Designing a minibinder against a MarR-type helix-turn-helix protein

The target was an HTH MarR-type domain-containing protein from Actinomycetes, possibly represented by just one domain. Its site was mostly helical, taking in the stretches from A6 to R18, I71 to L90 and A95 to R109, along with H50 in a loop.

Target sequence: MHGTDAVAIVEIINAEGRGLPLRPAHLAERIGLTTGATSILLNRLEKAGHVVRTHEHRDRRVVTLRSTPGIHAAATAFYEPLSRLLGTVLGDYSAADLERTDSVVSRLRSTMHTHMSELDPPDRSPAS

The starting binder had 63 residues and two helices: MLSPYRPKNIIFLLIVILQEELKEHREEIIERMQEGGMSKEDAELIIEIIEARFNRIKRDLLS

Predicted complex (target, then binder):
Amino acid sequence: MHGTDAVAIVEIINAEGRGLPLRPAHLAERIGLTTGATSILLNRLEKAGHVVRTHEHRDRRVVTLRSTPGIHAAATAFYEPLSRLLGTVLGDYSAADLERTDSVVSRLRSTMHTHMSELDPPDRSPAS
Amino acid sequence: MLSPYRPKNIIFLLIVILQEELKEHREEIIERMQEGGMSKEDAELIIEIIEARFNRIKRDLLS
Repeated sequence: MHGTDAVAIVEIINAEGRGLPLRPAHLAERIGLTTGATSILLNRLEKAGHVVRTHEHRDRRVVTLRSTPGIHAAATAFYEPLSRLLGTVLGDYSAADLERTDSVVSRLRSTMHTHMSELDPPDRSPAS
Repeated sequence: MLSPYRPKNIIFLLIVILQEELKEHREEIIERMQEGGMSKEDAELIIEIIEARFNRIKRDLLS
């Protein structure tokens, strides 16, 4: 119930933030649902007060999707203060220090990714 | 002028850590949202929205 609904809401919020609100058909493509399943999802989200259909395009027949302020604000309020505190910590370091640290993390991530790609679990039964 | 840097890999790692903390404290977070008057269904949806947003940011950082 919540996984696909959440992904749909995030796609709608992201598109709003880029200035290109999604239409239902574009949402269906992005979340991998049929148009019928997307319509059912949108009806549910609209009834719950999380999404609205609007006619803000120059062509009034075009339906676009927007998030409601309540759900967006609640999600943002969860992480915004922490994001600011972490940004303050990062701001204590020079660009050169951050770049060097970022390069080390990048190399560590790449090393781990390569190793995990080589770990094909054999068809292993649980040990007795 | 371009920003001199974006520490994308540091941000990626921080998001991984935050997701682990969110999972570990999920029940406490839901309970507190409900004490504030939110339904359990909406509290669970907000947590899933935060997770989906973190997953999208991680994908964007890799591109």

All structures and effects described here were computed, and none was confirmed by experiment. Each trial made several replacements in the parent sequence, the best design up to that point. Replacements always refer to the binder, and target residues are marked as such.

Trial 1. Following P7Y/M33F/F54Y/R56Y, the complex showed improved predicted binding. Early in helix 1, P7 had touched only target D102, whereas Y7 also reached target L98 and E99. In helix 2, Y54 turned a glancing contact into packing against target F78 and Y79. Y56 gave up a salt bridge to target E11 but lay against target V10, E11 and N14, and removed a positive charge near target R30. Position 33 stayed off the interface. Broader aromatic coverage probably helped, and this became the parent sequence.

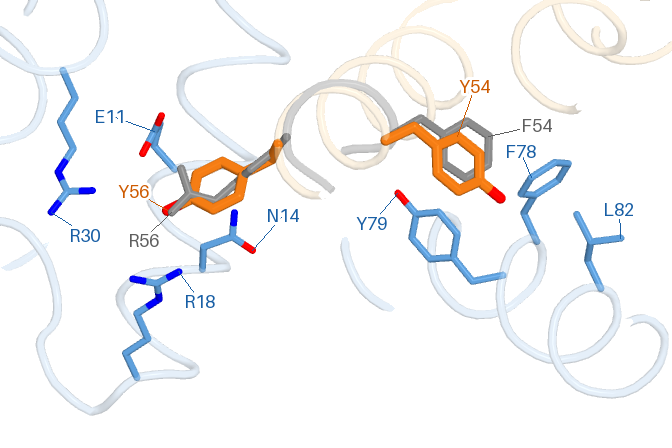
R56Y and F54Y near target E11, N14, F78 and Y79, with old side chains gray, new ones orange and target residues blue. In every panel, a dashed line is a polar contact in that particular model; the discussion ignores those that don't recur across predictions.

Trial 2. Under K8M/D42A/I46K, the predicted interface became far weaker. The binder could not be placed reliably, leaving no new contacts to read. I46 had rested on target I71 and A74, a nonpolar patch likely to resist a charged lysine. K8 had bonded to target D102 through its backbone, and D42 had only grazed target H50.

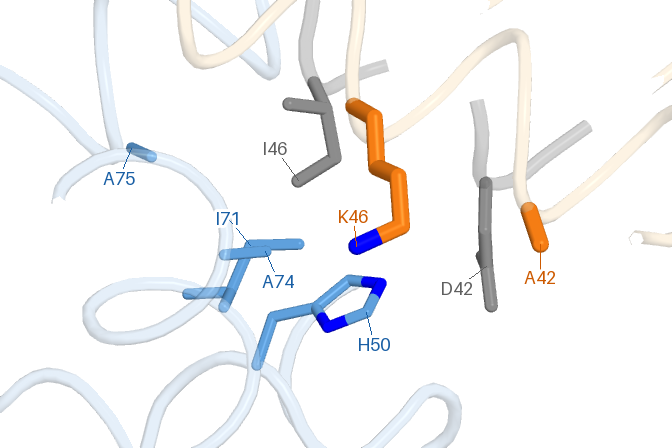
I46K and D42A, laid onto the earlier pose, near target H50, I71 and A74.

Trial 3. The call for R6H/N9F/L22V/I49N was that predicted binding fell sharply. No dependable pose emerged. R6 had formed a salt bridge with target E99, and N9 had hydrogen-bonded to target D102 and R109, which a phenylalanine side chain cannot do. L22 had met target F78, while I49 had sat against nonpolar target A6, I9 and I71, an unlikely home for asparagine. Any of these changes could have contributed.

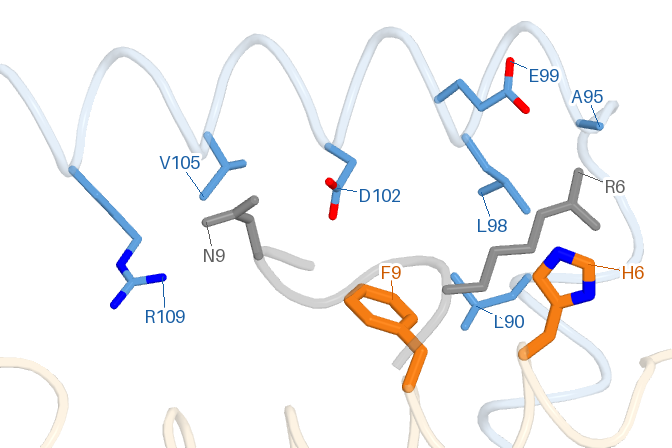
N9F and R6H, laid onto the earlier pose, near target E99, D102 and R109.

Trial 4. Following Y7F/I10E/E48Q, modelled binding was severely impaired. The binder's position was again uncertain. I10 had contacted target L98 and T101 and made a backbone hydrogen bond to target D102, so glutamate there may have been repelled by the aspartate. Y7F removed only a hydroxyl, and E48 had been peripheral.

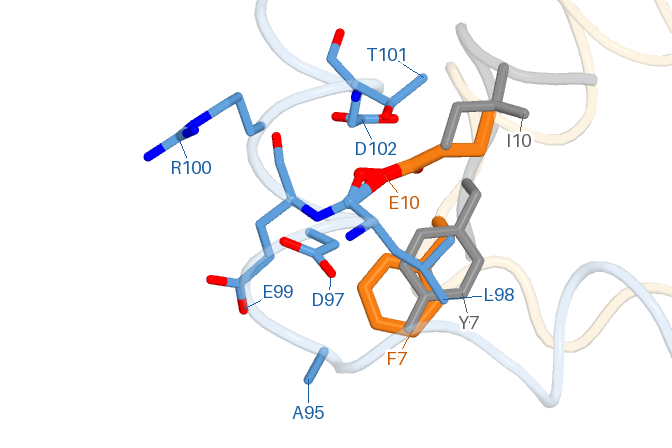
I10E and Y7F near target L98, E99, T101 and D102.

Trial 5. Under I10V/L22V/I49M/L62Y, the modelled interface became neither clearly stronger nor weaker. V10 lost target L98 but kept the backbone bond to target D102, and V22 still met target F78. M49 retained the isoleucine's partners and added target V10 and Y79. Y62 gained a hydrogen bond to target R109 as N9 lost its own. Gains and losses may have balanced, and the parent sequence was kept.

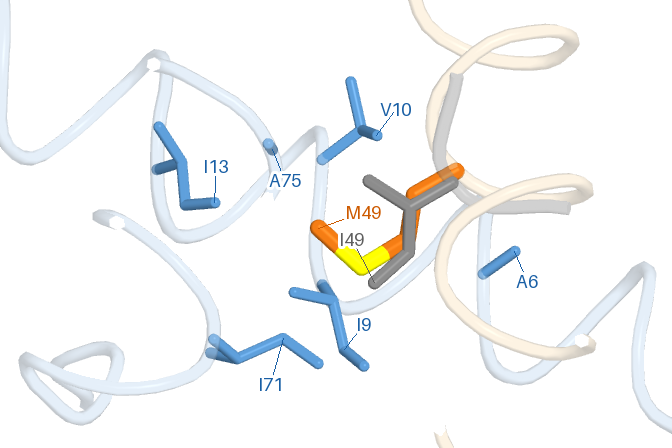
I49M near target A6, I9, V10 and I71.

Trial 6. The call for L45E/R53I/R59M was a steep drop in predicted binding. The pose shifted. In helix 2, L45 had covered target A6, I9 and H50, but E45 kept only the histidine, now with a hydrogen bond. I53 left target V10 and Y79 for target I13, and M59 lost the salt bridge to target E11. I46, I49 and I50 also shed contacts, suggesting that the whole helix sat less well.

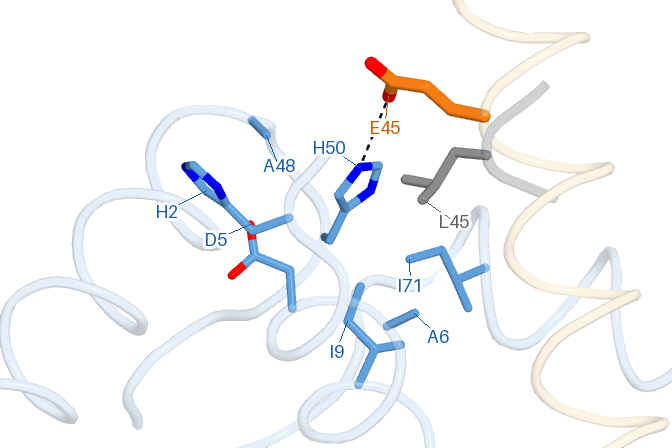
L45E near target A6, I9 and H50.

Trial 7. Following I10L/L18F/L45V, the complex showed impaired predicted binding. L10 kept target T101 and D102 but lost target L98. Midway along helix 1, F18 held target L82 and exchanged target L86 for F78. The shorter V45 left target A6 and I9, touching target M1, H50 and I71 instead. That lost nonpolar fit was a plausible cause, though it was not tested alone.

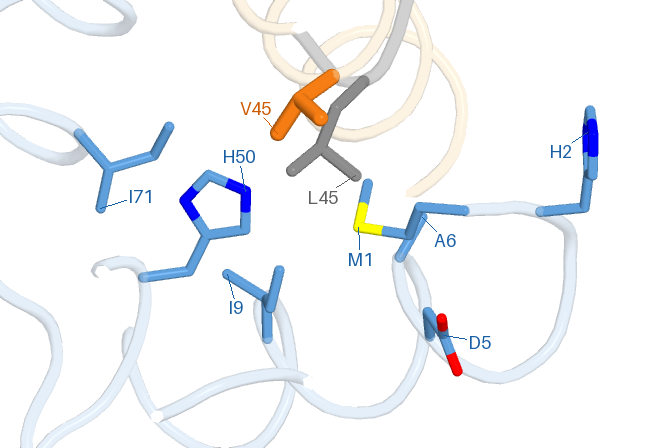
L45V near target M1, A6, I9, H50 and I71.

Trial 8. Under M1Q/Y7F/F12W/R53M, the interface was predicted to stay about as strong. F7 kept the tyrosine's partners, W12 still leaned on target R109, and M53 covered target V10 and Y79 as arginine had. Position 1 made no lasting contact either way. Neither the hydroxyl at 7 nor the charge at 53 appeared essential. The parent sequence stood.

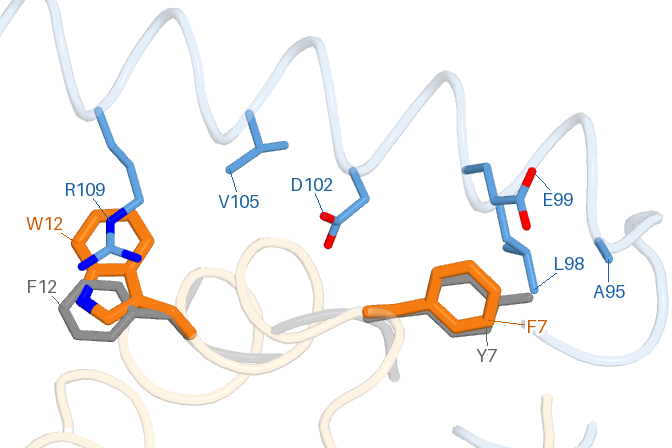
Y7F and F12W near target L98, E99, D102 and R109.

Trial 9. The call for I10L/F12L/L18Q was that predicted binding rose. L10 kept only target D102, L12 took over the contact with target R109, and Q18 lay against target L82 and L86 as leucine had. L14 reached target L90, while N9 lost a hydrogen bond to target D102 and L13 left target V105. These contacts did not explain the gain. All three replacements entered the parent sequence, including I10L, which had also appeared in the weaker trial 7.

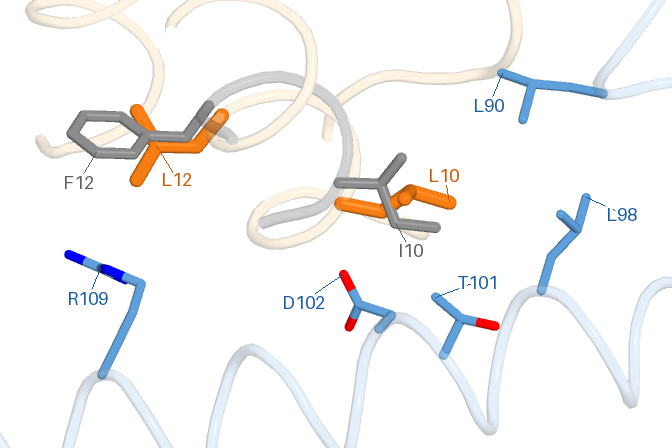
I10L and F12L near target L98, T101, D102 and R109.

Trial 10. Following L10E/L45A/I46P, computed binding was greatly impaired. No trustworthy arrangement was found. Glutamate again stood at a position bordering target D102. Alanine removed most of the side chain that had covered target D5, A6, I9 and H50, and proline may have distorted helix 2 where it faced target I71 and A74.

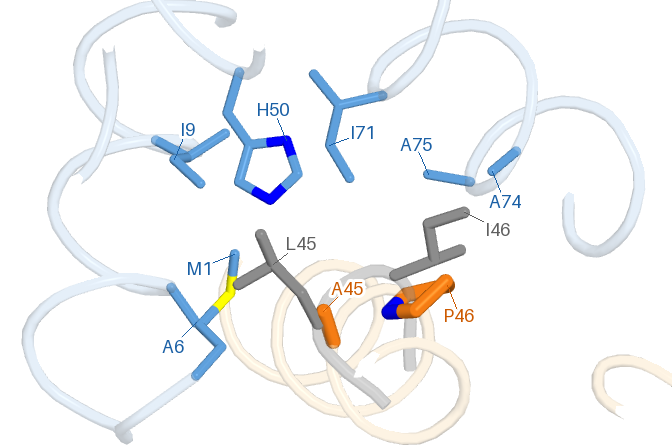
L45A and I46P near target A6, I9, H50, I71 and A74.

Trial 11. Under M1P/E28K/I49V, the predicted interface was essentially unchanged in strength. Positions 1 and 28 had no consistent partners before or after. V49 held target A6 and I9 but no longer reached target I71. Elsewhere, I29 gained target F78 and L14 lost target L90. As with methionine earlier, position 49 seemed to accept another nonpolar side chain. Nothing was carried forward.

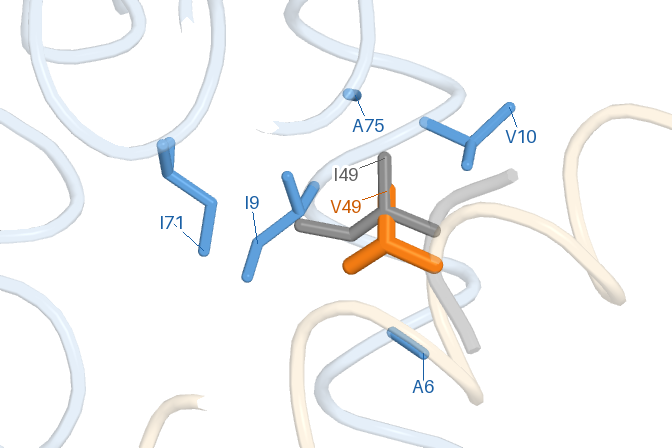
I49V near target A6, I9 and I71.

Trial 12. The call for L14W/Q18F/I46W was that modelled binding went down. W14 moved from target L90 to L82 and L86, and F18 again traded target L86 for F78. W46 added target A75, but its neighbours L45 and I49 lost target I9 and I71, respectively, and the salt bridge from R6 to target E99 disappeared. The large rings may have crowded out existing contacts.

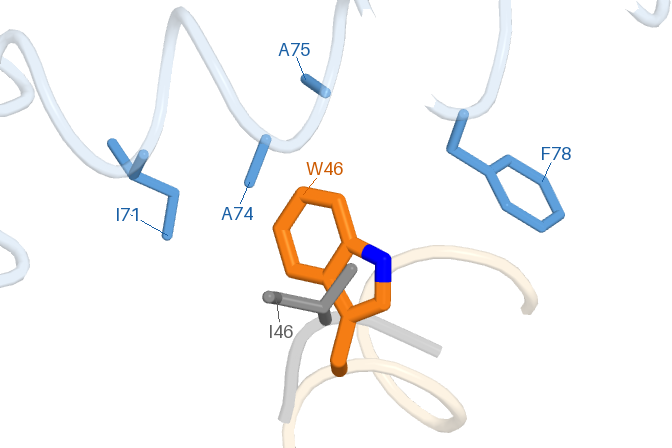
I46W near target I71, A74 and A75.

Trial 13. Following N9A/I50M/Y56Q, the complex showed poorer predicted binding. A9 preserved the backbone bond to target D102 and the contacts with target V105 and S106, but lost the hydrogen bond to target R109. M50 exchanged target A75 for Y79 while keeping target F78. Position 56 only skimmed target N14 with either side chain. The missing hydrogen bond was one possible cause.

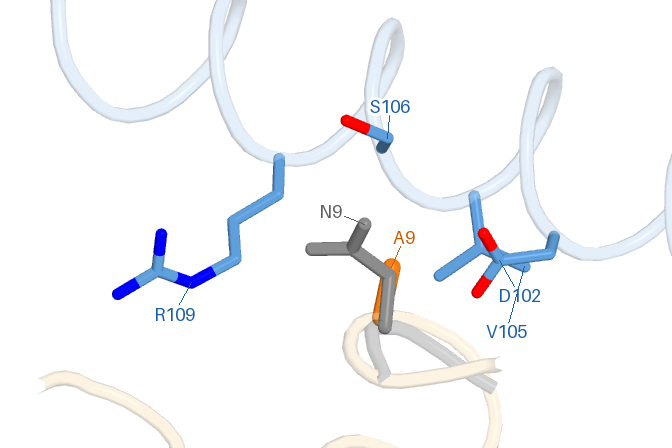
N9A near target D102, V105, S106 and R109.

Trial 14. Under D42N/E48D/R53N, the predicted interface became stronger. R53 had simply rested on target Y79, whereas N53 touched target V10 and hydrogen-bonded to target N14 and Y79. D60 also gained a salt bridge with target R18. N42 lost a hydrogen bond to target H50, and D48 remained marginal. An amide can both donate and accept hydrogen bonds, making N53 the likeliest contributor, though it was never isolated. This became the parent sequence.

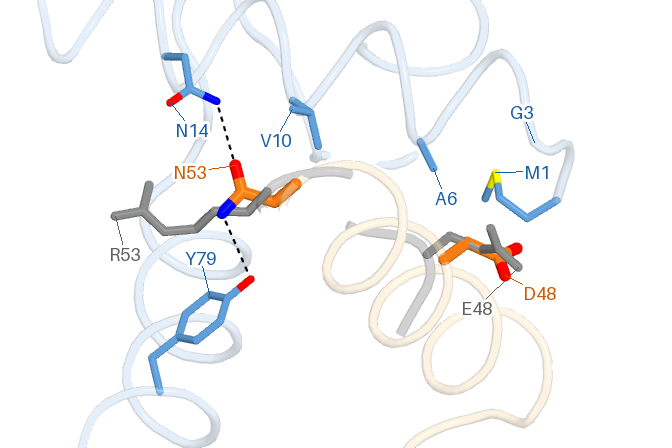
R53N and E48D near target A6, V10, N14 and Y79.

Trial 15. The call for I50L/A52T/R59K was lower predicted binding. L50 slid from target Y79 toward A75, the bulkier T52 lost target A6, and K59 failed to keep the salt bridge to target E11. N53 lost both hydrogen bonds although it was not replaced. Even conservative replacements apparently disturbed the fit of helix 2.

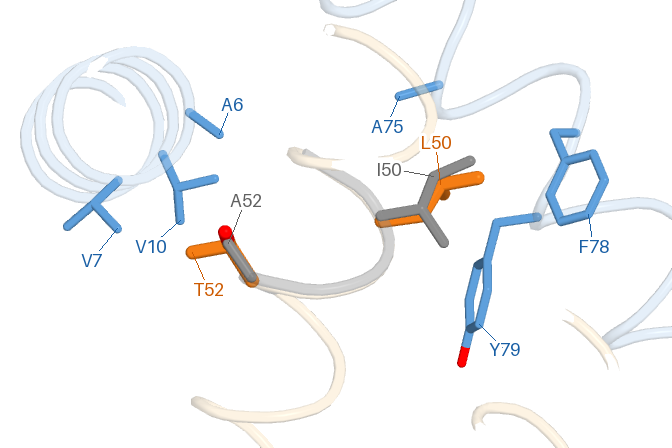
A52T and I50L near target A6, V10, A75, F78 and Y79.

Trial 16. Following L45Y/D60W/L62D, modelled binding was impaired. Y45 gained a hydrogen bond to target D5 but lost target A6. W60 gave up the salt bridge to target R18 and found no other partner. D62 formed a new salt bridge with target R109, which seemingly did not make up for those losses.

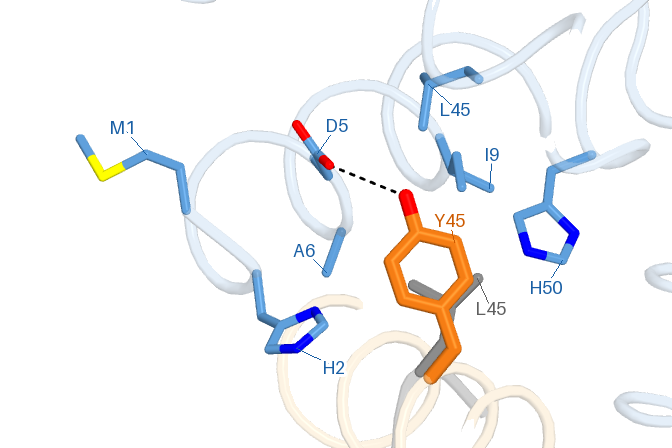
L45Y near target D5, A6, I9 and H50.

Trial 17. Under Y7W/L13V/I50L/N53D, the predicted interface became much weaker. The binder had no reliable placement. Y7 had lain against target L98 and E99, L13 had brushed target V105, and I50 had met target F78 and Y79. Aspartate at 53 lacked the amide donor that may have supported bonding to target N14 and Y79, but the cause remained unresolved.

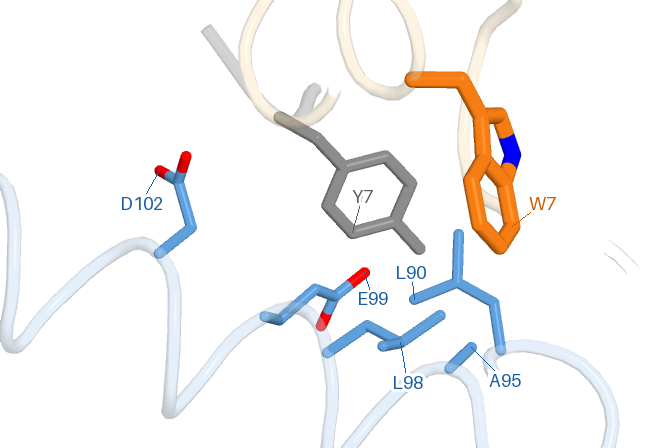
Y7W, laid onto the earlier pose, near target L98, E99 and D102.

The best design overall came from trial 14 and carried the replacements of trials 1, 9 and 14. It was predicted to bind far better than the start, with a confidently modelled interface.

Final sequence: MLSPYRYKNLILLLIVIQQEELKEHREEIIERFQEGGMSKENAELIIDIIEANYNYIKRDLLS

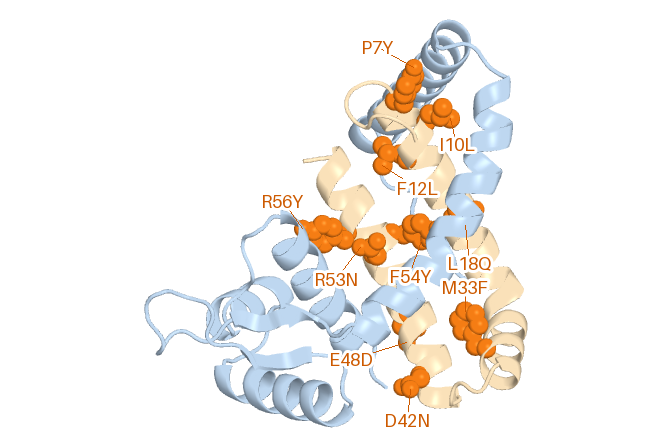
The final complex, with the target pale blue, the binder pale orange and side chains that differ from the start as orange spheres.

With the caution that replacements were always tested in groups, the predictions favored a binder that held this target in two places. In helix 1, the backbone of positions 8 to 10 bonded to target D102. Around it, they favored arginine at 6 for target E99, tyrosine or phenylalanine at 7 for target L98, asparagine at 9 for target R109, and an aliphatic side chain at 10.

In helix 2, they favored the nonpolar set L45, I46, I49, I50 and A52 against target A6, I9, V10, I71, A74, F78 and Y79, with some latitude at 49. Further along, they favored asparagine at 53 between target N14 and Y79, tyrosines at 54 and 56, and salt bridges from R59 to target E11 and from D60 to target R18.

The changes to avoid were those found only in designs predicted to be weaker: acid at 10 or 53, phenylalanine at 18, charged or polar side chains at 45, 46 and 49, proline or tryptophan at 46, and every replacement tried at 9, 45, 50 and 59.